Mutational analysis of a nanobody against a bacterial DUF5615 domain-containing protein

Target sequence: MFNHKIPALYLNENIPIRLVHILSLDGIEAVHTVEAGNRGVTDQFQLEYAVDRGCILVTHNRRDFRQLHAEWMQEGRSHYGILVMSHDEPENLAERIRRFFKDIYPTLTPPFCESPPA

Starting nanobody sequence: QVKLEESGGGLVQAGGSLRLSCAASERTSSIYAMAWFRQAPGAEREFVAVIRWSGGSTYYADSVKGRFTISRDNAKVTVYLQMNNLKREDTAVYFCAVLELDLSPGSYFLSDYWGQGTQVTVSS

This is the structural model for those sequences.
């Protein structure tokens, strides 16, 4: 269990659906695009869906979500985070998410946007 | 798009040393950290070492502590892995990774990039 409250994850399509179960073993809540009934909708809708539920969006699609992030910032909109991960086995993805929540996430939220401890 | 170019791999006798380099082929101002991973045949990829770009904090896997040193050259956007006292168990393909962070008020975009790898072979 983590030392701080963590948001749930919204897993975009092409993220392995098995990841939902693996993450649940660590107490990390996740919803997959398929489980939400959102297969085939636009990336804009996916990010809005994640925001409406207070979720970090997880995707393999760096190009499209970098563009969408830039557009939202220009429009003065905000979200709870976009995490782009290269393809990997579900077990490796889970380990990388655990490390993210342990080592990186605490440095990204107010008042923790400043330089984190090592 | 960031591309990573690893170099410095090769064949070395047990007890020897190698120095790996990994350079980003395109500039980015949003590097959070750079790291080394390795993968032996038939094994899962394992973490080796990481360096935070800001401040230079380092972390190592237990299996390499005291033998490997990660360092960086900010101007060249390059990370190095100095590998001393190499053992047969260190034989693997070594992969460089970059973690990119674009931090804005109230929001963030975090992404990884991986190199193609460089072979390190330690002979007895």
């Amino acid at each position: 269990m983590f030392n701080h409250k963590i948001p749930a994850l919204y897993l975009n399509e092409n993220i392995p659906i098995r990841l939902v179960h693996i993450l649940s073993l660590d107490g990390i809540e996740a919803v997959h695009t398929v489980e939400a009934g959102n297969r085939g909708v636009t990336d804009q809708f996916q990010l809005e869906y994640a925001v409406d539920r207070g979720c970090i969006l997880v995707t393999h699609n760096r190009r499209d979500f970098r563009q969408l992030h830039a557009e939202w910032m220009q429009e003065g909109r905000s979200h709870y985070g976009i995490l782009v991960m290269s393809h990997d086995e579900p077990e490796n993805l889970a380990e990388r998410i655990r490390r993210f929540f342990k080592d990186i996430y605490p440095t990204l939220t107010p008042p923790f946007c400043e330089s984190p401890p090592a | 798009q960031v591309k990573l170019e690893e170099s410095g791999g090769g064949l070395v006798q047990a007890g020897g040393s190698l120095r790996l380099s990994c350079a980003a082929s395109e500039r980015t101002s949003s590097i959070y950290a750079m790291a080394w991973f390795r993968q032996a045949p038939g094994a899962e990829r394992e973490f080796v070492a990481v360096i935070r770009w800001s401040g230079g904090s380092t972390y190592y896997a237990d299996s390499v502590k005291g033998r490997f040193t990660i360092s960086r050259d900010n101007a060249k956007v390059t990370v190095y892995l100095q590998m001393n006292n190499l053992k047969r168990e260190d034989t693997a393909v070594y992969f460089c990774a970059v973690l990119e962070l674009d931090l804005s008020p109230g929001s963030y975009f975090l992404s990884d990039y991986w190199g193609q790898g460089t072979q390190v072979t330690v002979s007895s």

The starting nanobody engaged the target mainly through CDR3, whose backbone paired with the target strand at I82 and V84. Around this strand lay target helices bearing R62, F65, R66, H69 and M73, and R96, F100, I104 and L108. All structures and outcomes here were predicted by computation, and none was measured. Numbering is sequential along each chain rather than by an antibody scheme. Every mutation was in the binder, and each step was compared with the best design so far, termed the parent.

Step 1 introduced R52G+S107T+Y113N. Binder R52 had no steady contact, S107 touched target M73 and H79, and Y113 contacted target R62 and hydrogen-bonded to R66. The variant was predicted to reduce affinity greatly and was dropped. T107 added hydrogen bonds, but N113 only grazed R62. Losing tyrosine's reach to both arginines may have contributed.

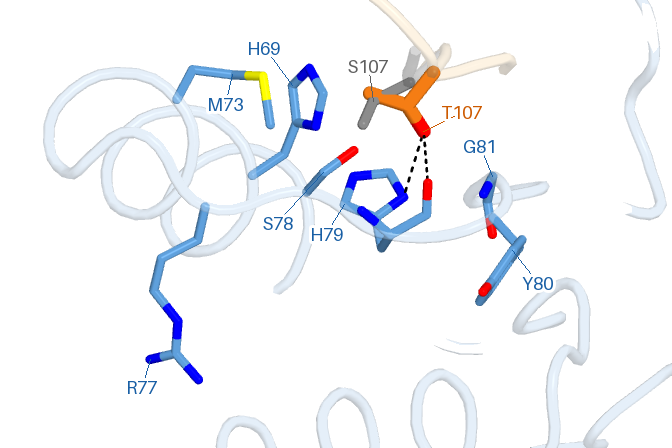
S107T near target M73, H79 and G81, with the old side chain gray, the new one orange and target residues blue. Only one of the repeated predictions is pictured each time, with dashes for its possible hydrogen bonds; the text counts only contacts that most of the models share.

Step 2 introduced S57N+Y108F+S111N. Binder S57 grazed target A118, Y108 sat against target Y80, G81, F100 and L108, and S111 hydrogen-bonded to target R62. All told, the variant was expected to bind about as well, and the parent stayed. F108 gave up a hydrogen bond to the Y80 backbone but reached target I56 and Y105, possibly an even trade. N111 kept the R62 bond, while N57 made no steady contact.

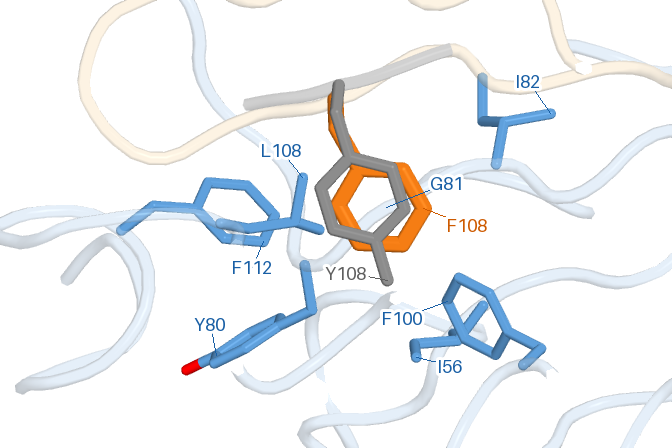
Y108F among target I56, Y80, F100 and L108.

Step 3 introduced F109D+S111Y, replacing the serine bonded to target R62 and a ring nestled among target F65, R66, H69, I82 and V84. Swapped into the parent, the pair severely impaired predicted binding and was dropped. No reliable pose emerged, although burying a carboxylate in a largely nonpolar pocket would plausibly be costly.

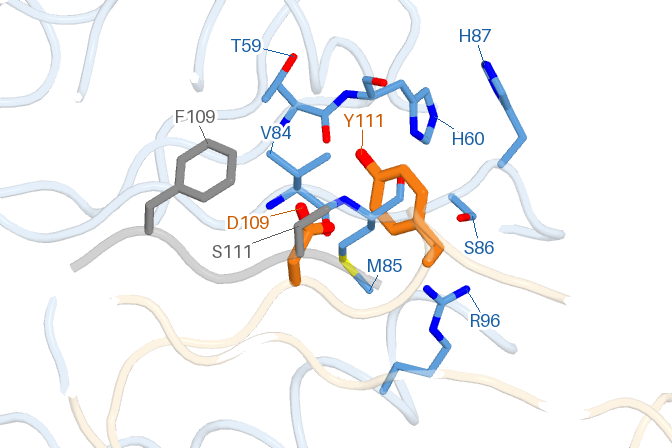
F109D+S111Y laid onto the parent's pose, near target V84, M85 and R96.

Step 4 introduced F109W+D112N. Binder F109 filled that same pocket, while D112 hydrogen-bonded to target R62 and S86 and formed a salt bridge with R96. The predicted verdict was a large loss, and the parent stayed. The complex could not be modelled reliably. Tryptophan may have been too bulky, and asparagine lacked the charge to pair with R96.

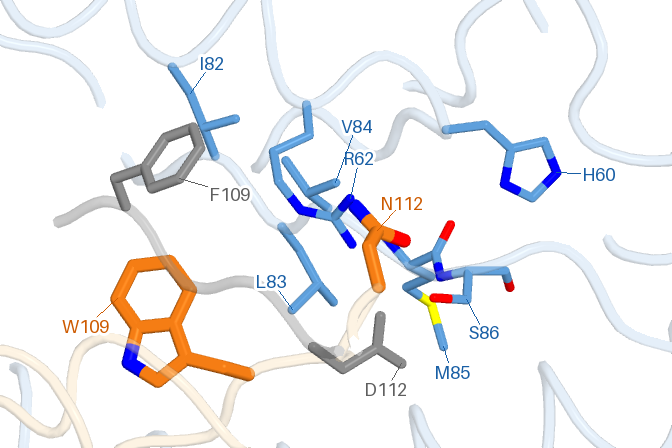
F109W+D112N laid onto the parent's pose, near target R62, I82, V84 and S86.

Step 5 introduced L110I+D112N. Binder L110 paired with the target strand and touched target F100, and D112 bridged to target R96. This too was computed to be strongly affinity-reducing and was dropped. I110 kept the pairing, but N112 held R96 through hydrogen bonds alone. The pose shifted, and binder E100 and Y113 lost their bonds to target R66. Both this step and step 4 were consistent with a need for negative charge at 112.

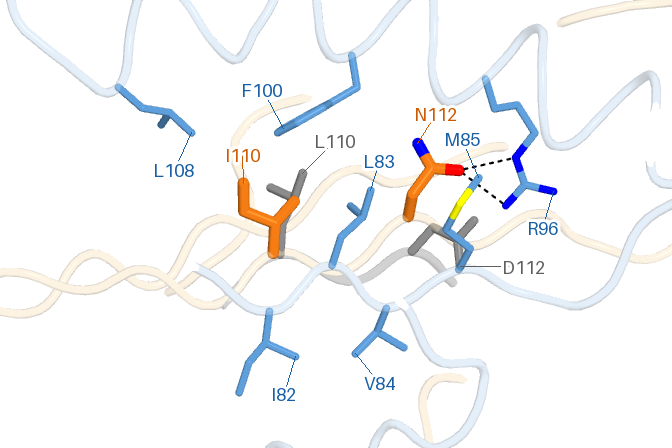
L110I+D112N beside target I82, V84, R96 and F100.

Step 6 introduced E100T+Y108F. Binder E100 formed a salt bridge with target R66, and Y108 hydrogen-bonded to the target Y80 backbone. Overall, the variant was predicted to bind more strongly and became the parent. T100 made no steady contact, while F108 again reached target I56 and Y105. A nonpolar ring may have suited this pocket, although the same mutation was part of neutral step 2.

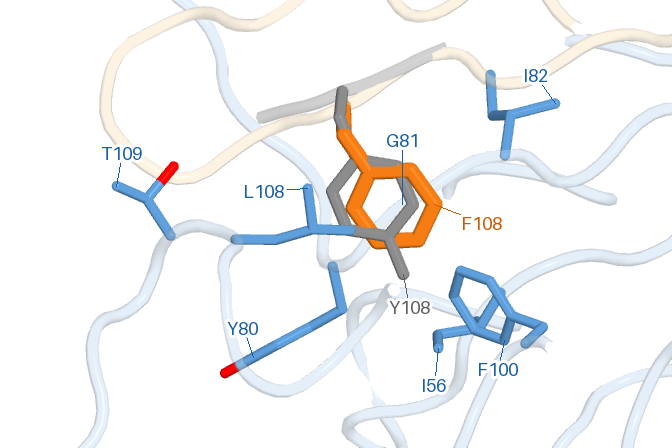
Y108F with target I56, Y80, I82 and F100.

Step 7 introduced F108I+S111N. Binder F108 filled the pocket around target I56, F100 and Y105, and S111 contacted target R62 and V84. The change sharply weakened modelled binding and was dropped. N111 preserved both contacts, whereas I108 lost those three pocket residues. Since step 2 had tolerated S111N, the shorter, branched isoleucine was the likelier cause.

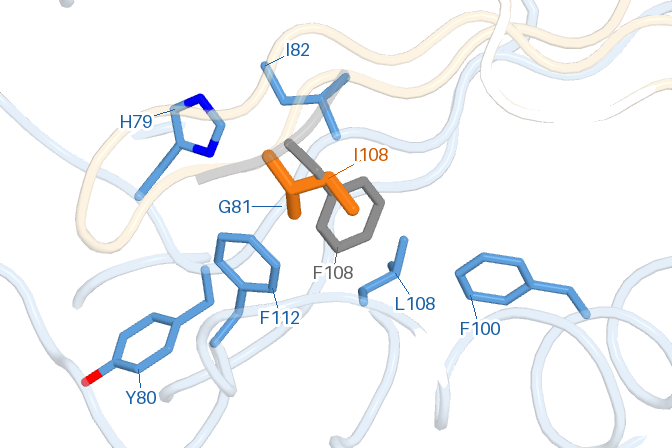
F108I near target G81, F100, L108 and F112.

Step 8 introduced A33V+L99F+S111I. Binder A33 had no steady contact, L99 grazed target I104, and S111 hydrogen-bonded to target R62. The verdict was a predicted gain, and all three mutations were carried forward. F99 rested against I104, which V33 also brushed, and I111 lay against R62 and V84. Binder F37 gained contacts with target R99 and D103. Fuller nonpolar packing probably helped, though no single mutation could be credited.

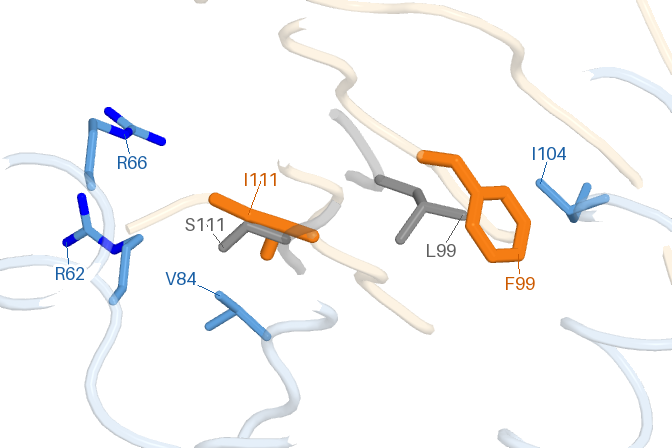
L99F+S111I with target R62, V84 and I104.

Step 9 introduced Y32H+I111P. Binder Y32 now hydrogen-bonded to target T107 and touched L108, while I111 covered target R62 and V84. The variant was predicted to lower affinity greatly, and the parent stayed. No dependable pose was obtained. Proline may have distorted the strand-pairing segment, and histidine may have fallen short of T107.

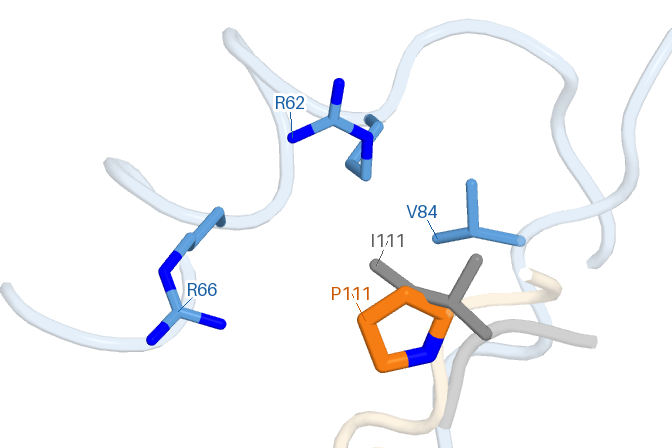
I111P beside target R62, R66 and V84.

Step 10 introduced S104V+G106M. Binder S104 touched target M73, and G106 grazed target H79 and Y80. On balance, the variant was expected to bind far more weakly and was dropped. V104 kept M73 and M106 made only glancing contacts, while binder R45 and W114 lost packing against target R99. The loop may have needed glycine's flexibility.

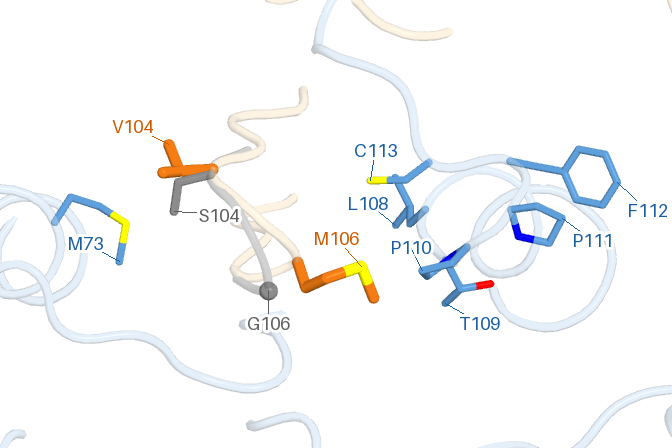
S104V+G106M near target M73, T109 and P110.

Step 11 introduced Y32F+S107R. Binder Y32 hydrogen-bonded to target T107, and S107 to the target H79 backbone. Placed in the parent, the pair impaired predicted binding and was dropped. F32 kept target L108 but, lacking a hydroxyl, lost T107. R107 bonded to target R77 and S78 instead of H79, which apparently did not compensate.

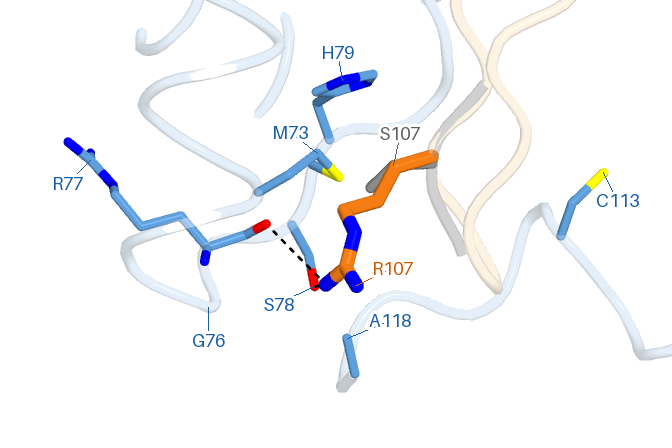
S107R near target M73, R77, S78 and H79.

Step 12 introduced Y32R+S104N. Binder Y32 contacted target T107 and L108, and S104 touched target M73. The computed verdict was a large loss, and the parent stayed. N104 retained M73, but R32 found no steady partner, suggesting that a flexible, charged side chain could not stand in for tyrosine.

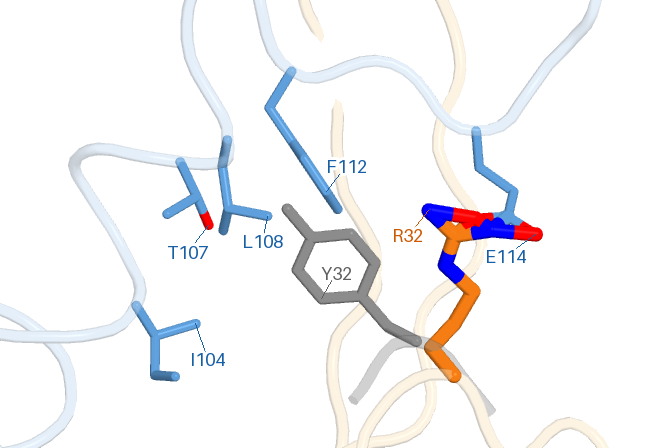
Y32R near target I104, T107 and L108.

Step 13 introduced Y32T+D112W, replacing the tyrosine at target T107 and the aspartate paired with target V84 and R96. The variant was modelled as strongly affinity-reducing and was dropped. T32 made no steady contact. W112 lay against target L83, R96, F100 and I104 in a shifted pose, but this added packing seemingly could not offset the lost polar bonds.

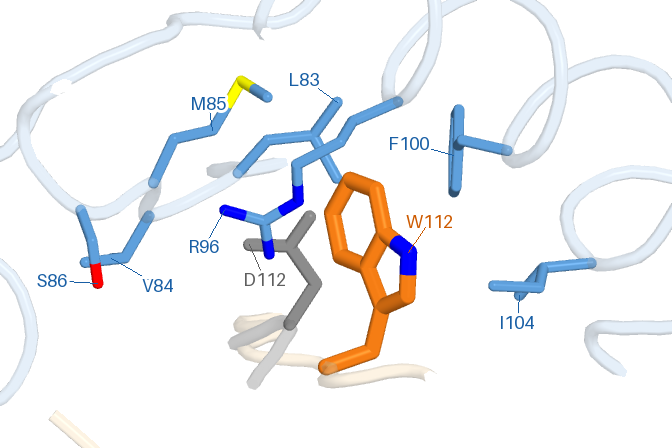
D112W among target L83, R96, F100 and I104.

Step 14 introduced G55D+T100E, at two binder positions without steady target contact. Altogether, the variant was predicted to bind more strongly and became the parent. D55 remained unengaged, while E100 restored the salt bridge with target R66. That bridge may have helped here, but step 6 had improved while removing it, so its value appeared to depend on context.

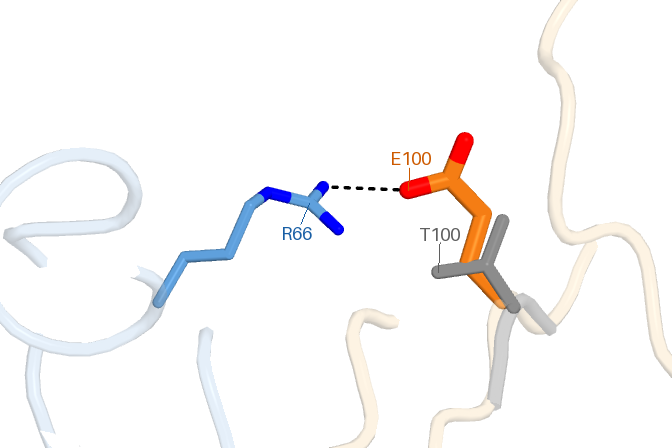
T100E beside target R66.

Step 15 introduced R52W+S107M. Binder R52 now touched target F112 and hydrogen-bonded to its backbone, while S107 bonded to the target H79 backbone. The substitutions weakened predicted binding and were dropped. W52 moved to target T107, and M107 added contacts with target H69 and S78. Both hydrogen bonds disappeared, and the extra bulk apparently did not replace them.

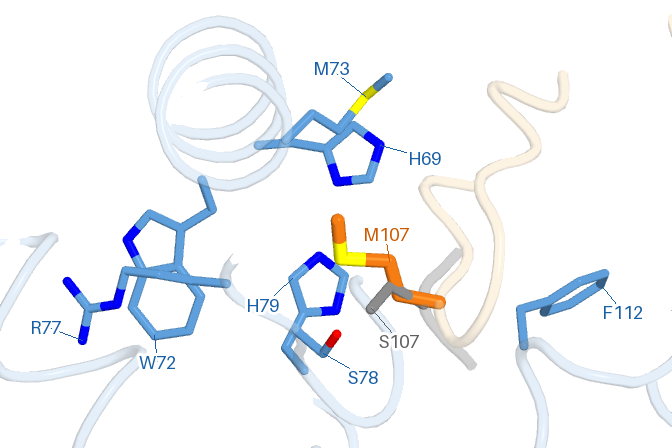
S107M near target H69, M73, S78 and H79.

Step 16 introduced Y32H+F108Y. Binder Y32 contacted target T107, L108 and F112, and F108 filled its nonpolar pocket. The predicted verdict was a large loss, and the parent stayed. H32 had no steady contact, and Y108 kept only target G81 and its backbone bond to I82. Tyrosine at 108 had been tolerated in the starting design, so Y32H probably bore some of the cost.

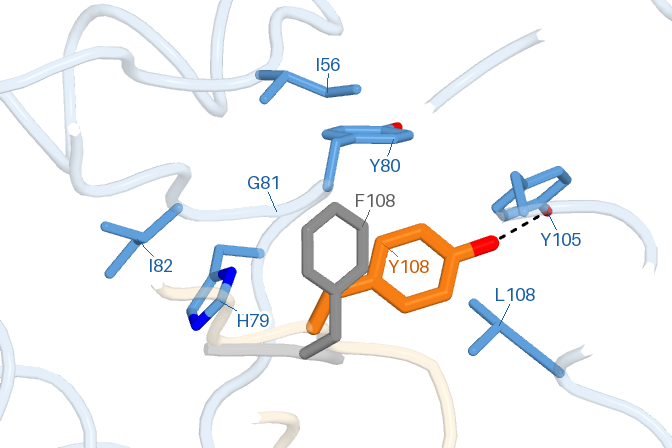
F108Y near target I56, G81, Y105 and L108.

Step 17 introduced D102N+S107G. Binder D102 contacted target H69, and S107 touched target M73 and H79. The variant was predicted to be roughly affinity-neutral, and the parent stayed. Both new residues made only light contacts, but binder G106 gained a backbone hydrogen bond with H79, which may have compensated.

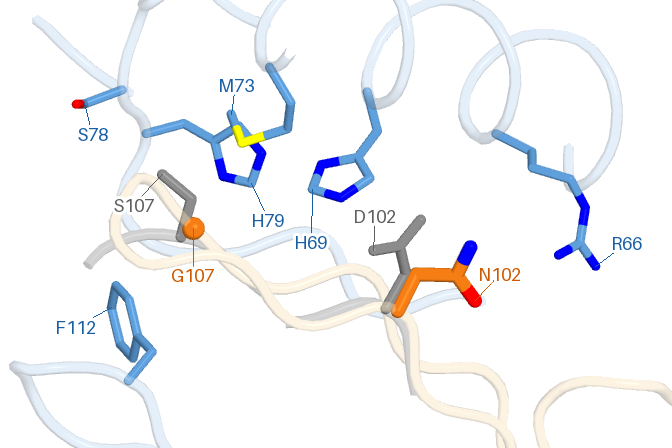
D102N+S107G near target H69, M73 and H79.

The best design came from step 14 and was predicted to bind far better than the start, with a confidently modelled interface. It carried A33V+G55D+L99F+Y108F+S111I, position 100 having returned to glutamate.

Final nanobody sequence: QVKLEESGGGLVQAGGSLRLSCAASERTSSIYVMAWFRQAPGAEREFVAVIRWSDGSTYYADSVKGRFTISRDNAKVTVYLQMNNLKREDTAVYFCAVFELDLSPGSFFLIDYWGQGTQVTVSS

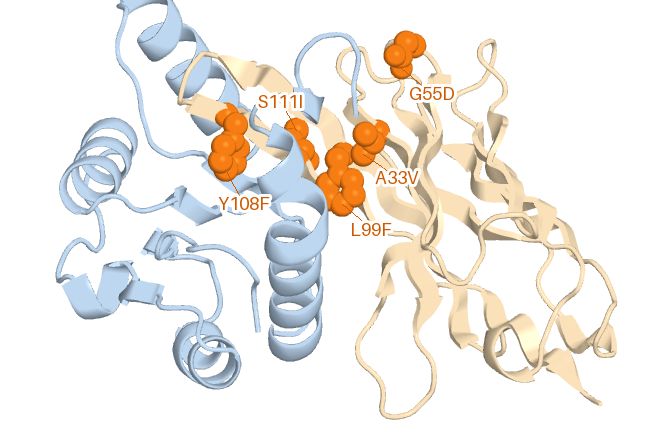
The final complex, with the target pale blue, the binder pale orange and side chains differing from the start as orange spheres.

Although mutations were never tested singly, the predictions favored a CDR3 that paired with target I82 and V84 through binder residues 108, 110 and 112. They favored phenylalanine at binder 108 and 109 for the two pockets, nonpolar F99 and I111 against target I104 and V84, and D112 opposite target R96. Binder Y32 suited target T107 and L108, and R52 suited the target F112 backbone, while support for binder E100 at target R66 was mixed. The predictions disfavored variants that replaced binder Y32, F109 or D112, shortened F108 or Y113, put proline at 111, or enlarged the small loop residues at 104, 106 and 107.